# Fitting an antibody to the helices of an LXG domain protein

A helical surface that mixes greasy and charged side chains poses an awkward chemical problem. A binder must cover leucines and alanines without stranding the neighbouring glutamates, glutamines and arginines, which give up water when buried and need new partners. This antibody Fv faced such a surface on an LXG domain-containing protein from Paenibacillus. All structures and binding effects here were computed, and none was measured.

Target sequence: MFGLSRANNDVKSLEAAQELLSALETLKGRLNTAFKDRVIDTGYYQSVRADTHSIEQTLRTFALHHERSYNRSVGFVERMQQQQPKGMLSK

Starting Fv: VH: EVQLQQSGAELARPGASVKLSCKASGYVFMLYPMQWVKQRPGQGLEWIGAINPVKDKTRYIQNFKGKATLTADKSSSTAYMQLSSLASEDSAVYYCARSGFPNHDSALEYWGQGTSVTVSS VL: DIVMTQSPASLSMAIGEKVTIRCITSTDVNDYLNWYQQKPGEPPKLLISEAYARGPGVPSRFSSSGYGTDFVFTIENMLSEDVADYYCLQVYSKLSTFGGGTKLEIK

Modelled complex:
């Protein structure tokens, strides 16, 4: 089933994106603690925060792509299933 | 912009079930857990549980195990809560709320408008 | 479940006065404690997360402090629009819990 295989891949990609974004929030938390405890200086802190923000935006764009792909794949399968069982044709 | 649109008010008899919906828009639905909160008239807020829609994982505070069932429809970006065996103490406003972070029960940053459930004989 | 003790349960303050609300947790929640405002007929609104972020449009007169088990929420220079119920929420554990709430009124 071509549409279902794509939808399954989209779910796996979305799960990975969710886990990576969650790990990124953990990293931000540890970075904040290190800065608050004066283990790292302002320059290093700000540099790493900027990098994590950039990575976050990329992951969110990746996730949006796969959600849209999932919705297209599910819509395709639904249309095929409606056609197979003689579907209820609207006028 | 992030929006959570909840279904309309419910009037039910004791012993019945109701299913509340929460339609999400303006963000990637599967990235964020959806949480549910109860508030009885004149009372405080009670956290019910959460669902992670991409993993189909649910968590419930003990008082709501067996009472609430959380589900999600990924393709329609809609979360649901079914309340079973309704009793007078289930009469409340129920809110859906989205976590501030993916895969994390962080601050409840975005809230639905609430759904009123009234259980009467 | 982490038990949240929020005090006082109700508070009457004059305009311009400093409002102080406390939230004490039964176990260490680090800085994972949030504050919400709720006005009648409305859903709660996030005011402060312990990541020190005020939500968009949240005035600087709202602040919080604390770590571990003892947290304080403050309103400097109370205004009539601050009349509401206030709640703390811990998000440290997988099972979040609210404080009992504080009803804030004008004296």
């Amino acid at each position: 089933m071509f549409g279902l295989s794509r939808a399954n891949n989209d779910v796996k990609s979305l799960e990975a994106a969710q886990e990576l974004l969650s790990a990124l929030e953990t990293l931000k938390g540890r970075l904040n603690t290190a800065f608050k405890d004066r283990v790292i200086d302002t320059g290093y802190y700000q540099s790493v925060r900027a990098d994590t923000h950039s990575i976050e935006q990329t992951l969110r764009t990746f996730a949006l792509h796969h959600e849209r792909s999932y919705n297209r794949s599910v819509g395709f399968v639904e249309r095929m299933q409606q056609q197979q069982p003689k579907g209820m044709l609207s006028k | 912009e992030v929006q959570l649109q909840q279904s309309g008010a419910e009037l039910a008899r004791p012993g019945a079930s109701v299913k509340l919906s929460c339609k999400a828009s303006g963000y990637v639905f599967m990235l964020y857990p959806m949480q549910w909160v109860k508030q009885r008239p004149g009372q405080g807020l009670e956290w019910i549980g959460a669902i992670n829609p991409v993993k189909d994982k649910t968590r419930y505070i003990q008082n709501f195990k067996g009472k609430a069932t959380l589900t999600a429809d990924k393709s329609s970006s809609t979360a649901y809560m079914q309340l079973s065996s309704l009793a007078s103490e289930d009469s409340a406003v129920y809110y859906c709320a989205r976590s501030g972070f993916p895969n994390h029960d962080s601050a409840l940053e975005y809230w639905g408008q609430g759904t009123s459930v009234t259980v009467s004989s | 479940d982490i038990v949240m003790t929020q005090s006082p349960a109700s508070l009457s303050m004059a305009i311009g006065e400093k409002v102080t609300i406390r939230c004490i947790t039964s176990t260490d929640v680090n800085d994972y404690l949030n504050w919400y405002q709720q006005k009648p007929g409305e859903p709660p609104k996030l005011l402060i997360s312990e990541a020190y972020a005020r939500g968009p449009g949240v005035p600087s007169r709202f602040s919080s402090s604390g770590y571990g088990t003892d947290f304080v929420f403050t309103i400097e220079n109370m205004l009539s629009e601050d009349v509401a119920d206030y709640y703390c929420l811990q998000v440290y554990s997988k099972l979040s819990t609210f404080g009992g709430g504080t009803k804030l009124e004008i004296k």

Numbering runs sequentially along each chain, rather than by an antibody scheme. Binder residues are marked heavy or light, and each variant was compared with the parent, the best design up to that point.

At the start, heavy CDR-H1 lay across the target's helices, from Leu14 and Gln18 to Ala63 and Glu67. CDR-H2 reached target Glu15 and Glu19, CDR-H3 met Leu21, Ser22 and Glu25, and the heavy framework touched Tyr70 and Val74.

## 1. Heavy F101W

Computed against the parent, heavy F101W was flat for binding. Heavy Phe101, in CDR-H3, had packed against target Glu25. Tryptophan, whose ring carries an NH donor, kept that packing and added a hydrogen bond to the glutamate. Competition from water may have cancelled the benefit, and phenylalanine stayed.

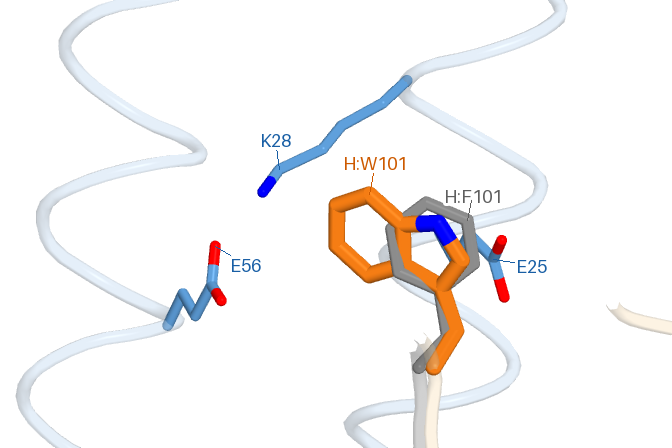
Heavy F101W near target Glu25, Lys28 and Glu56, with the old side chain gray, the new one orange and target residues blue. Dashes in these pictures mark polar contacts in a single prediction; the text counts only contacts that most of the models share.

## 2. Heavy V54L + light G55Q

In silico, heavy V54L + light G55Q left affinity about the same. In CDR-H2, the longer heavy Leu54 kept valine's contacts with target Leu14 and Glu15 and also reached Val11. Light position 55 had no lasting contact either way.

Heavy Met30 gained packing on target Glu67, but heavy Leu31 lost Ala17 and Leu21, and heavy Asn52 lost its hydrogen bond to Gln18. Gains and losses seemed to balance, and neither mutation was kept.

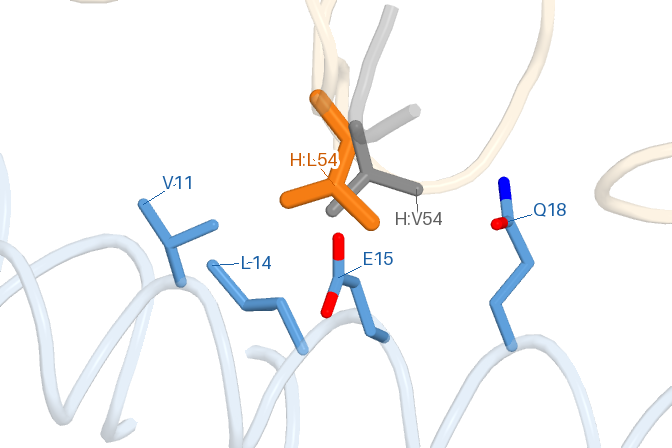
Heavy V54L beside target Val11, Leu14, Glu15 and Gln18.

## 3. Heavy L31P

Introduced into this binder, heavy L31P was a predicted setback. Heavy Leu31, in CDR-H1, had nestled among target Ala17, Gln18, Leu21 and Ala63 while its backbone hydrogen-bonded to Gln18. The variant had no reliable pose. Proline is shorter and constrains the backbone, so it probably disturbed both packing and loop shape.

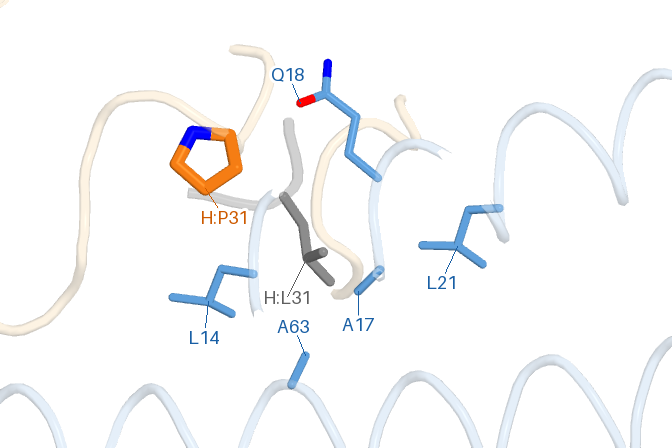
Heavy L31P among target Leu14, Ala17, Gln18, Leu21 and Ala63.

## 4. Heavy V28W + heavy L31W

The call for heavy V28W + heavy L31W was that predicted binding went down. Heavy Val28 had rested on target Ala63, Leu64 and Glu67, sharing Ala63 with heavy Leu31. With tryptophan at both positions, the binder could not be placed with confidence. Crowding was a plausible cause, though either ring could have been responsible.

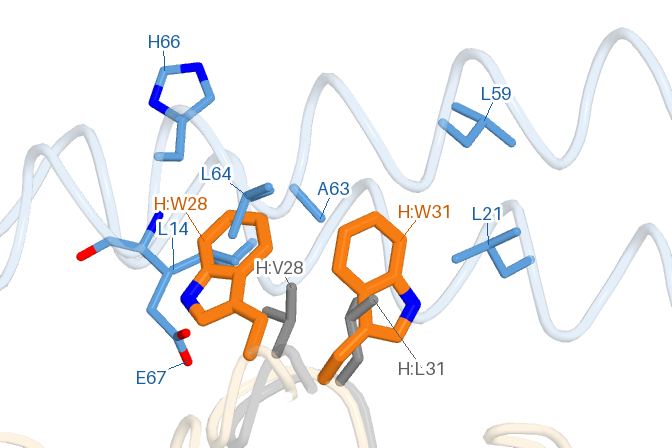
Heavy V28W + heavy L31W laid onto the parent's pose, near target Leu21, Ala63, Leu64 and Glu67.

## 5. Heavy M30L + heavy L31I

Bearing heavy M30L + heavy L31I, the binder was predicted to bind less strongly. Heavy Met30 had packed on target Leu14 and Tyr70, next to the patch covered by heavy Leu31. Both replacements stayed hydrophobic, yet no dependable pose emerged. Leucine adds a branch that methionine lacks, and isoleucine moves leucine's branch toward the backbone, so shape apparently mattered at one or both positions.

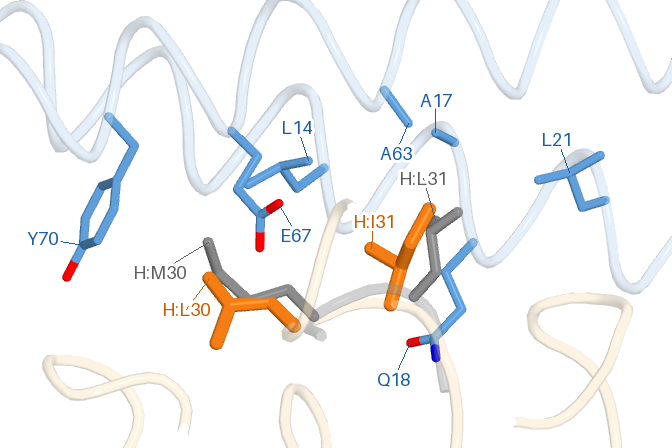
Heavy M30L + heavy L31I with target Leu14, Gln18, Leu21, Ala63 and Tyr70.

## 6. Heavy V28R + heavy N52T

Relative to the parent, heavy V28R + heavy N52T computed as negative for binding. Arginine put a long, charged chain where valine had covered target Ala63 and Leu64. Threonine shortened the CDR-H2 side chain that had hydrogen-bonded to target Gln18. Either could have hurt, and the uncertain pose gave no evidence that arginine paired with target Glu67.

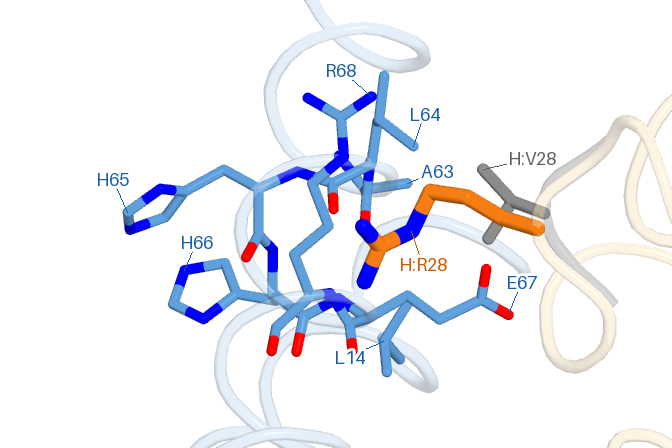
Heavy V28R laid onto the parent's pose, near target Ala63, Leu64, Glu67 and Arg68.

## 7. Heavy L31F + heavy N103D

In silico, heavy L31F + heavy N103D lowered affinity. Phenylalanine brought a rigid ring to leucine's place between the helices. Heavy Asn103 had leaned on target Ser22, and aspartate added negative charge near target Glu25. With no trustworthy pose, poor fit and charge repulsion both remained possible explanations.

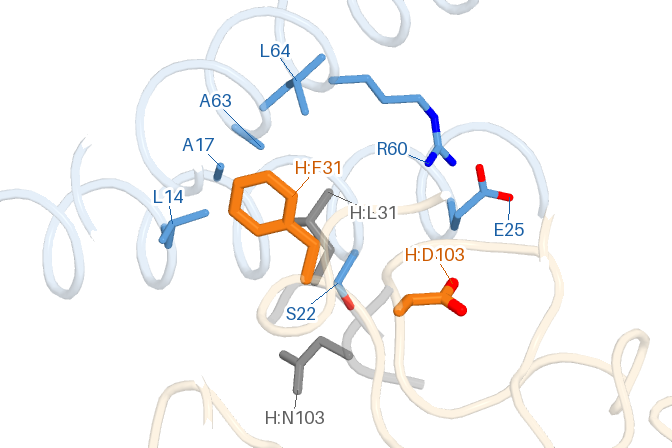
Heavy L31F + heavy N103D laid onto the parent's pose, near target Ala17, Ser22, Glu25 and Ala63.

## 8. Heavy Y27F + heavy Y32W

Together, heavy Y27F + heavy Y32W were a setback for modelled binding. Heavy Tyr27 had only grazed target Glu67, whereas heavy Tyr32 had hydrogen-bonded to Arg60. Both mutations removed a hydroxyl, and the pose became uncertain. Position 32 was the likelier culprit, since tryptophan has no oxygen to accept a bond from arginine, but the pair could not prove it.

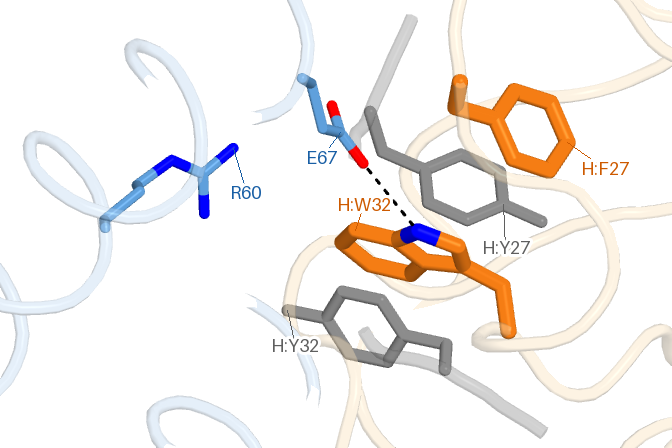
Heavy Y27F + heavy Y32W with target Arg60 and Glu67.

## 9. Heavy Y32F + heavy N103Y

For heavy Y32F + heavy N103Y, the prediction was that binding fell. Phenylalanine kept the ring at heavy position 32 but lacked the hydroxyl suited to target Arg60. Tyrosine added bulk where heavy Asn103 had met target Ser22. No convincing pose was found, and the two effects could not be separated.

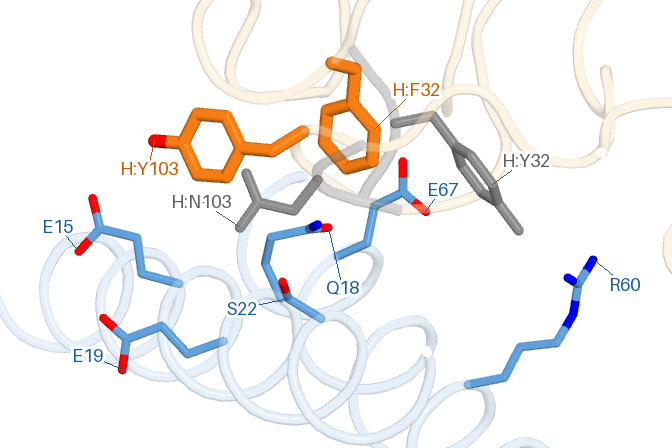
Heavy Y32F + heavy N103Y near target Gln18, Glu19, Ser22 and Arg60.

## 10. Heavy N103S

With heavy N103S, the binder was expected to bind about as strongly as before. The smaller serine only brushed target Ser22, where asparagine had packed against it, suggesting that this contact contributed little. The parent kept asparagine.

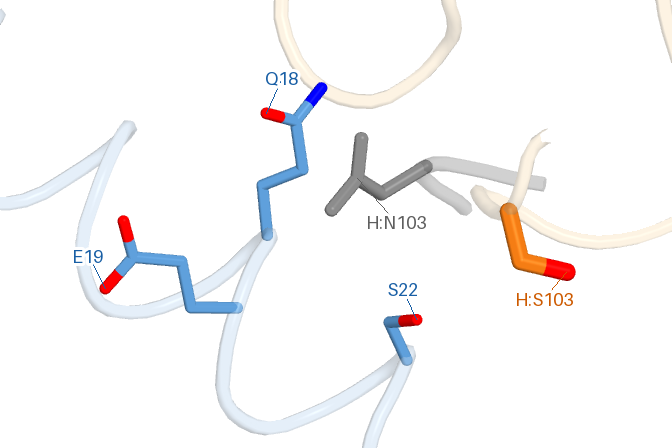
Heavy N103S beside target Gln18, Glu19 and Ser22.

## 11. Heavy Y32S

Computed against the parent, heavy Y32S was negative for binding and left the pose unresolved. This time the tyrosine was changed alone. Serine has a hydroxyl too, but probably holds it too close to the backbone to reach target Arg60. Alongside the phenylalanine and tryptophan variants, this suggested that both reach and a hydrogen-bond acceptor mattered.

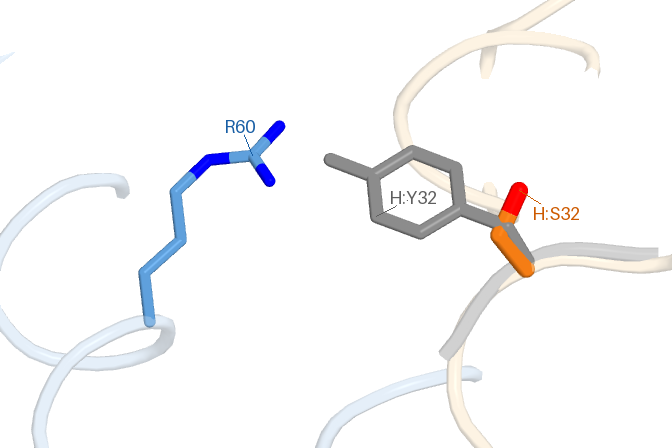
Heavy Y32S laid onto the parent's pose, with target Arg60.

## 12. Light Y52P

In silico, light Y52P made little difference to affinity. Light Tyr52, in CDR-L2, had only skimmed target Lys36, and proline made no sustained contact. Heavy Asn103 also came away from target Ser22. Neither contact seemed to carry much weight, and the mutation was dropped.

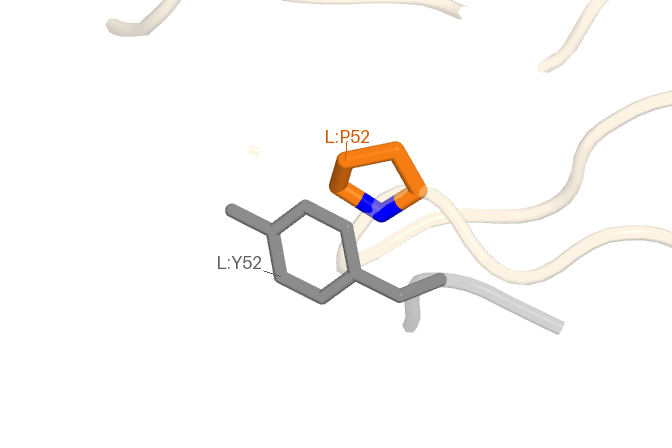
Light Y52P with the parent laid onto the new pose and no target residue close enough to draw.

## 13. Heavy P102V

Introduced into CDR-H3, heavy P102V was a predicted improvement. Proline had packed on target Leu21, and valine covered both Leu21 and Ser22. Heavy Met30 gained packing on target Glu67, while heavy Asn103 gave up Ser22. Valine's branched hydrocarbon suits a leucine neighbour, and removing the proline ring may have let the loop settle. This variant became the parent.

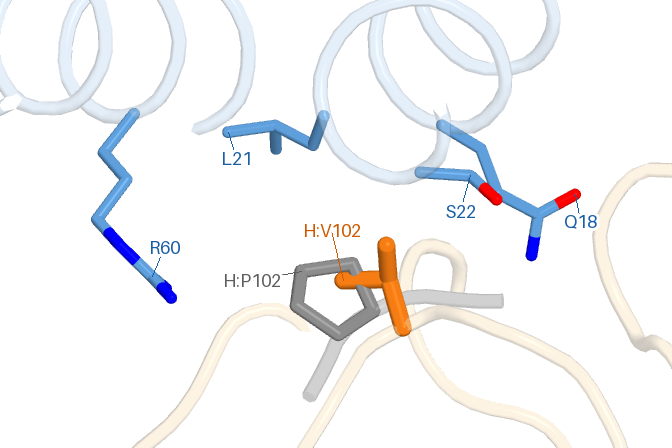
Heavy P102V with target Gln18, Leu21, Ser22 and Arg60.

## 14. Heavy L31T + heavy F101L

The call for heavy L31T + heavy F101L was weaker predicted binding, and the pose changed. Heavy Thr31 kept a backbone hydrogen bond to target Gln18 but lost leucine's packing. Heavy position 101 left target Glu25 for Gln18 and Leu21, part of the patch Leu31 had covered. That rearrangement apparently did not make up for the losses, and both mutations were discarded.

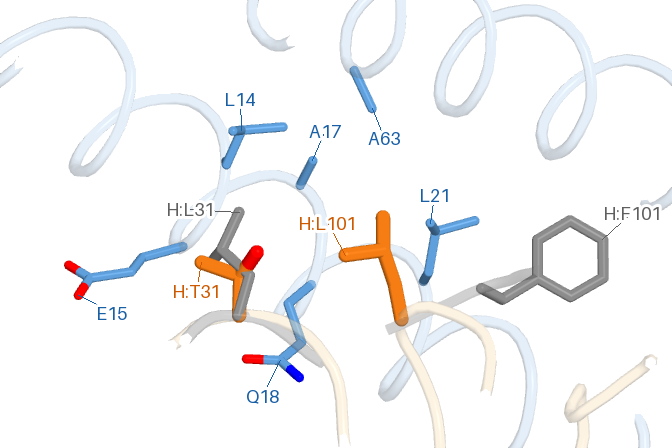
Heavy L31T + heavy F101L with the parent laid onto the new pose, near target Ala17, Gln18, Leu21 and Ala63.

## 15. Heavy Y32S + heavy P33E

Bearing heavy Y32S + heavy P33E, the binder was predicted to bind far less strongly, with no credible pose. Serine again replaced the partner of target Arg60, a change already unfavorable alone. Heavy Pro33 had lightly touched target Gln18. Glutamate there may have added a cost by bringing negative charge toward an acidic helix.

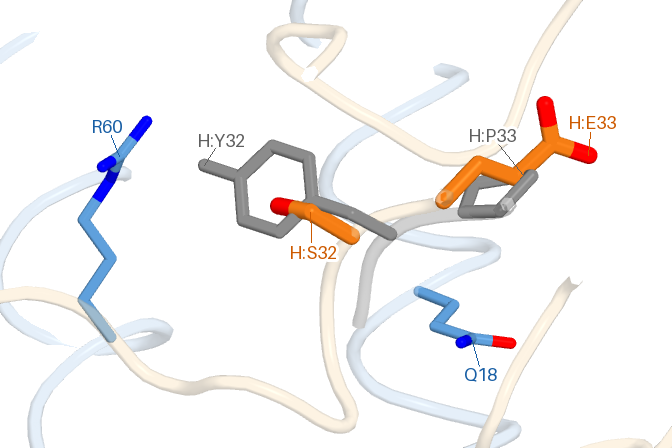
Heavy Y32S + heavy P33E with target Gln18 and Arg60.

## 16. Heavy V28N

Against the parent, heavy V28N computed as strongly negative for binding, and the binder's placement became unreliable. Asparagine is close to valine in size, but its polar amide is a poor match for target Ala63 and Leu64. Together with the tryptophan and arginine variants, this pointed to a need for a compact, nonpolar side chain.

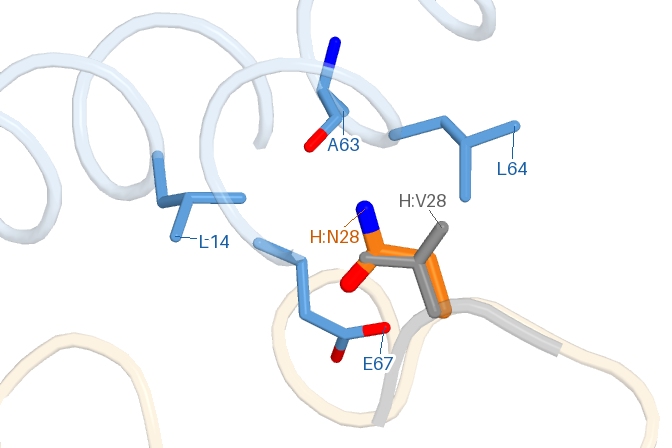
Heavy V28N laid onto the parent's pose, near target Leu14, Ala63, Leu64 and Glu67.

## 17. Heavy H104P + light Y52E

In silico, heavy H104P + light Y52E raised affinity. Light Glu52 formed a salt bridge with target Lys36, which tyrosine had scarcely touched. Heavy position 104 made no persistent contact as histidine or proline, although proline could have stiffened CDR-H3. The charge pair was the visible explanation, but neither mutation was tested alone. Both entered the parent.

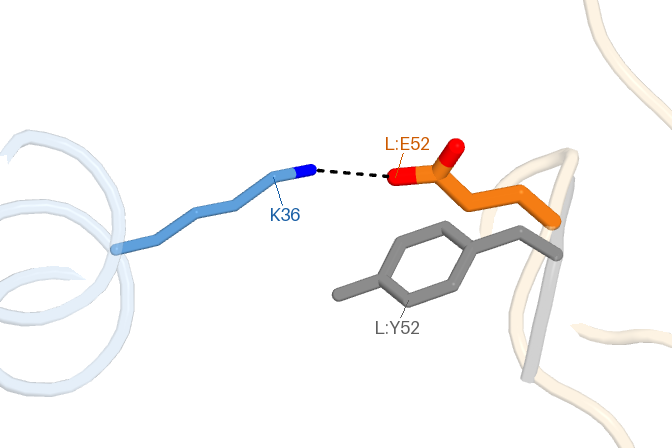
Light Y52E with target Lys36.

## 18. Heavy P33W + light S96F

Introduced together, heavy P33W + light S96F were a large improvement for predicted binding. Their own contacts did not explain it: heavy Trp33 only grazed target Gln18, as proline had, and light position 96, in CDR-L3, stayed clear of the target.

Elsewhere, heavy Met30 and Asn103 gained backbone hydrogen bonds to target Glu67 and Glu25, respectively. Heavy Lys74 picked up target Val11 as heavy Val54 lost it, and heavy Val102 left Ser22. One or both rings may have braced the loops from within. Both mutations were kept.

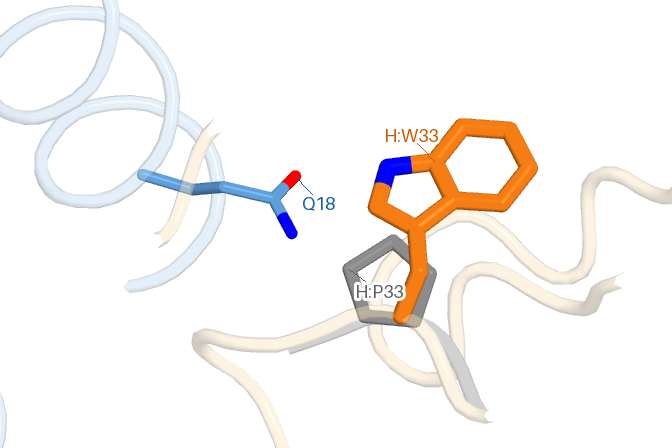
Heavy P33W beside target Gln18.

## What this target wants from a binder

The best design combined heavy P33W + P102V + H104P with light Y52E + S96F. It was predicted to bind far better than the starting Fv, with a confidently modelled interface.

Final Fv: VH: EVQLQQSGAELARPGASVKLSCKASGYVFMLYWMQWVKQRPGQGLEWIGAINPVKDKTRYIQNFKGKATLTADKSSSTAYMQLSSLASEDSAVYYCARSGFVNPDSALEYWGQGTSVTVSS VL: DIVMTQSPASLSMAIGEKVTIRCITSTDVNDYLNWYQQKPGEPPKLLISEAEARGPGVPSRFSSSGYGTDFVFTIENMLSEDVADYYCLQVYSKLFTFGGGTKLEIK

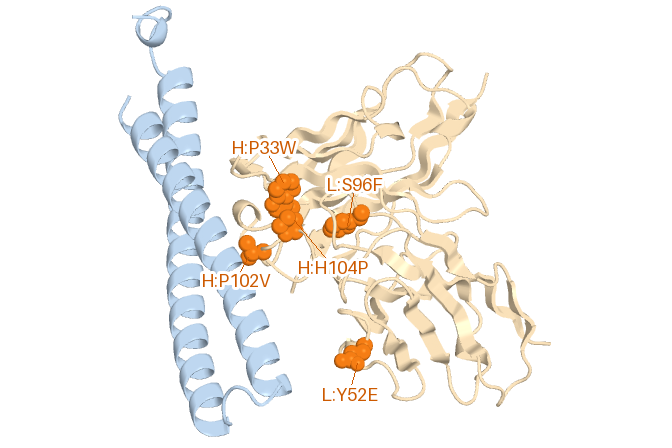
The final complex, with the target pale blue, the binder pale orange and side chains that differ from the start as orange spheres.

The predictions favored an interface carried by heavy CDR-H1. That meant compact, nonpolar Val28 on target Ala63 and Leu64, flexible Met30 on Leu14 and Tyr70, and Leu31 against Ala17, Leu21 and Ala63. Heavy Tyr32 supplied a long-reaching hydroxyl for target Arg60, and the loop's backbone bonded to Gln18 and Glu67.

Around that core, the favored design kept heavy Asn52 for target Gln18 and heavy Lys55 for Glu19. It placed heavy Val102 on target Leu21, the CDR-H3 backbone at Glu25, and acidic light Glu52 opposite Lys36. Aromatics at heavy 33 and light 96 were favored as a pair, perhaps for internal support.

The predictions argued against polar or bulky residues at heavy 28, replacing heavy Leu31 even with another hydrophobe, and shortening heavy Tyr32 or removing its hydroxyl, though much of that evidence came from paired mutations. Improvements came from around these anchors, with their side chains left intact.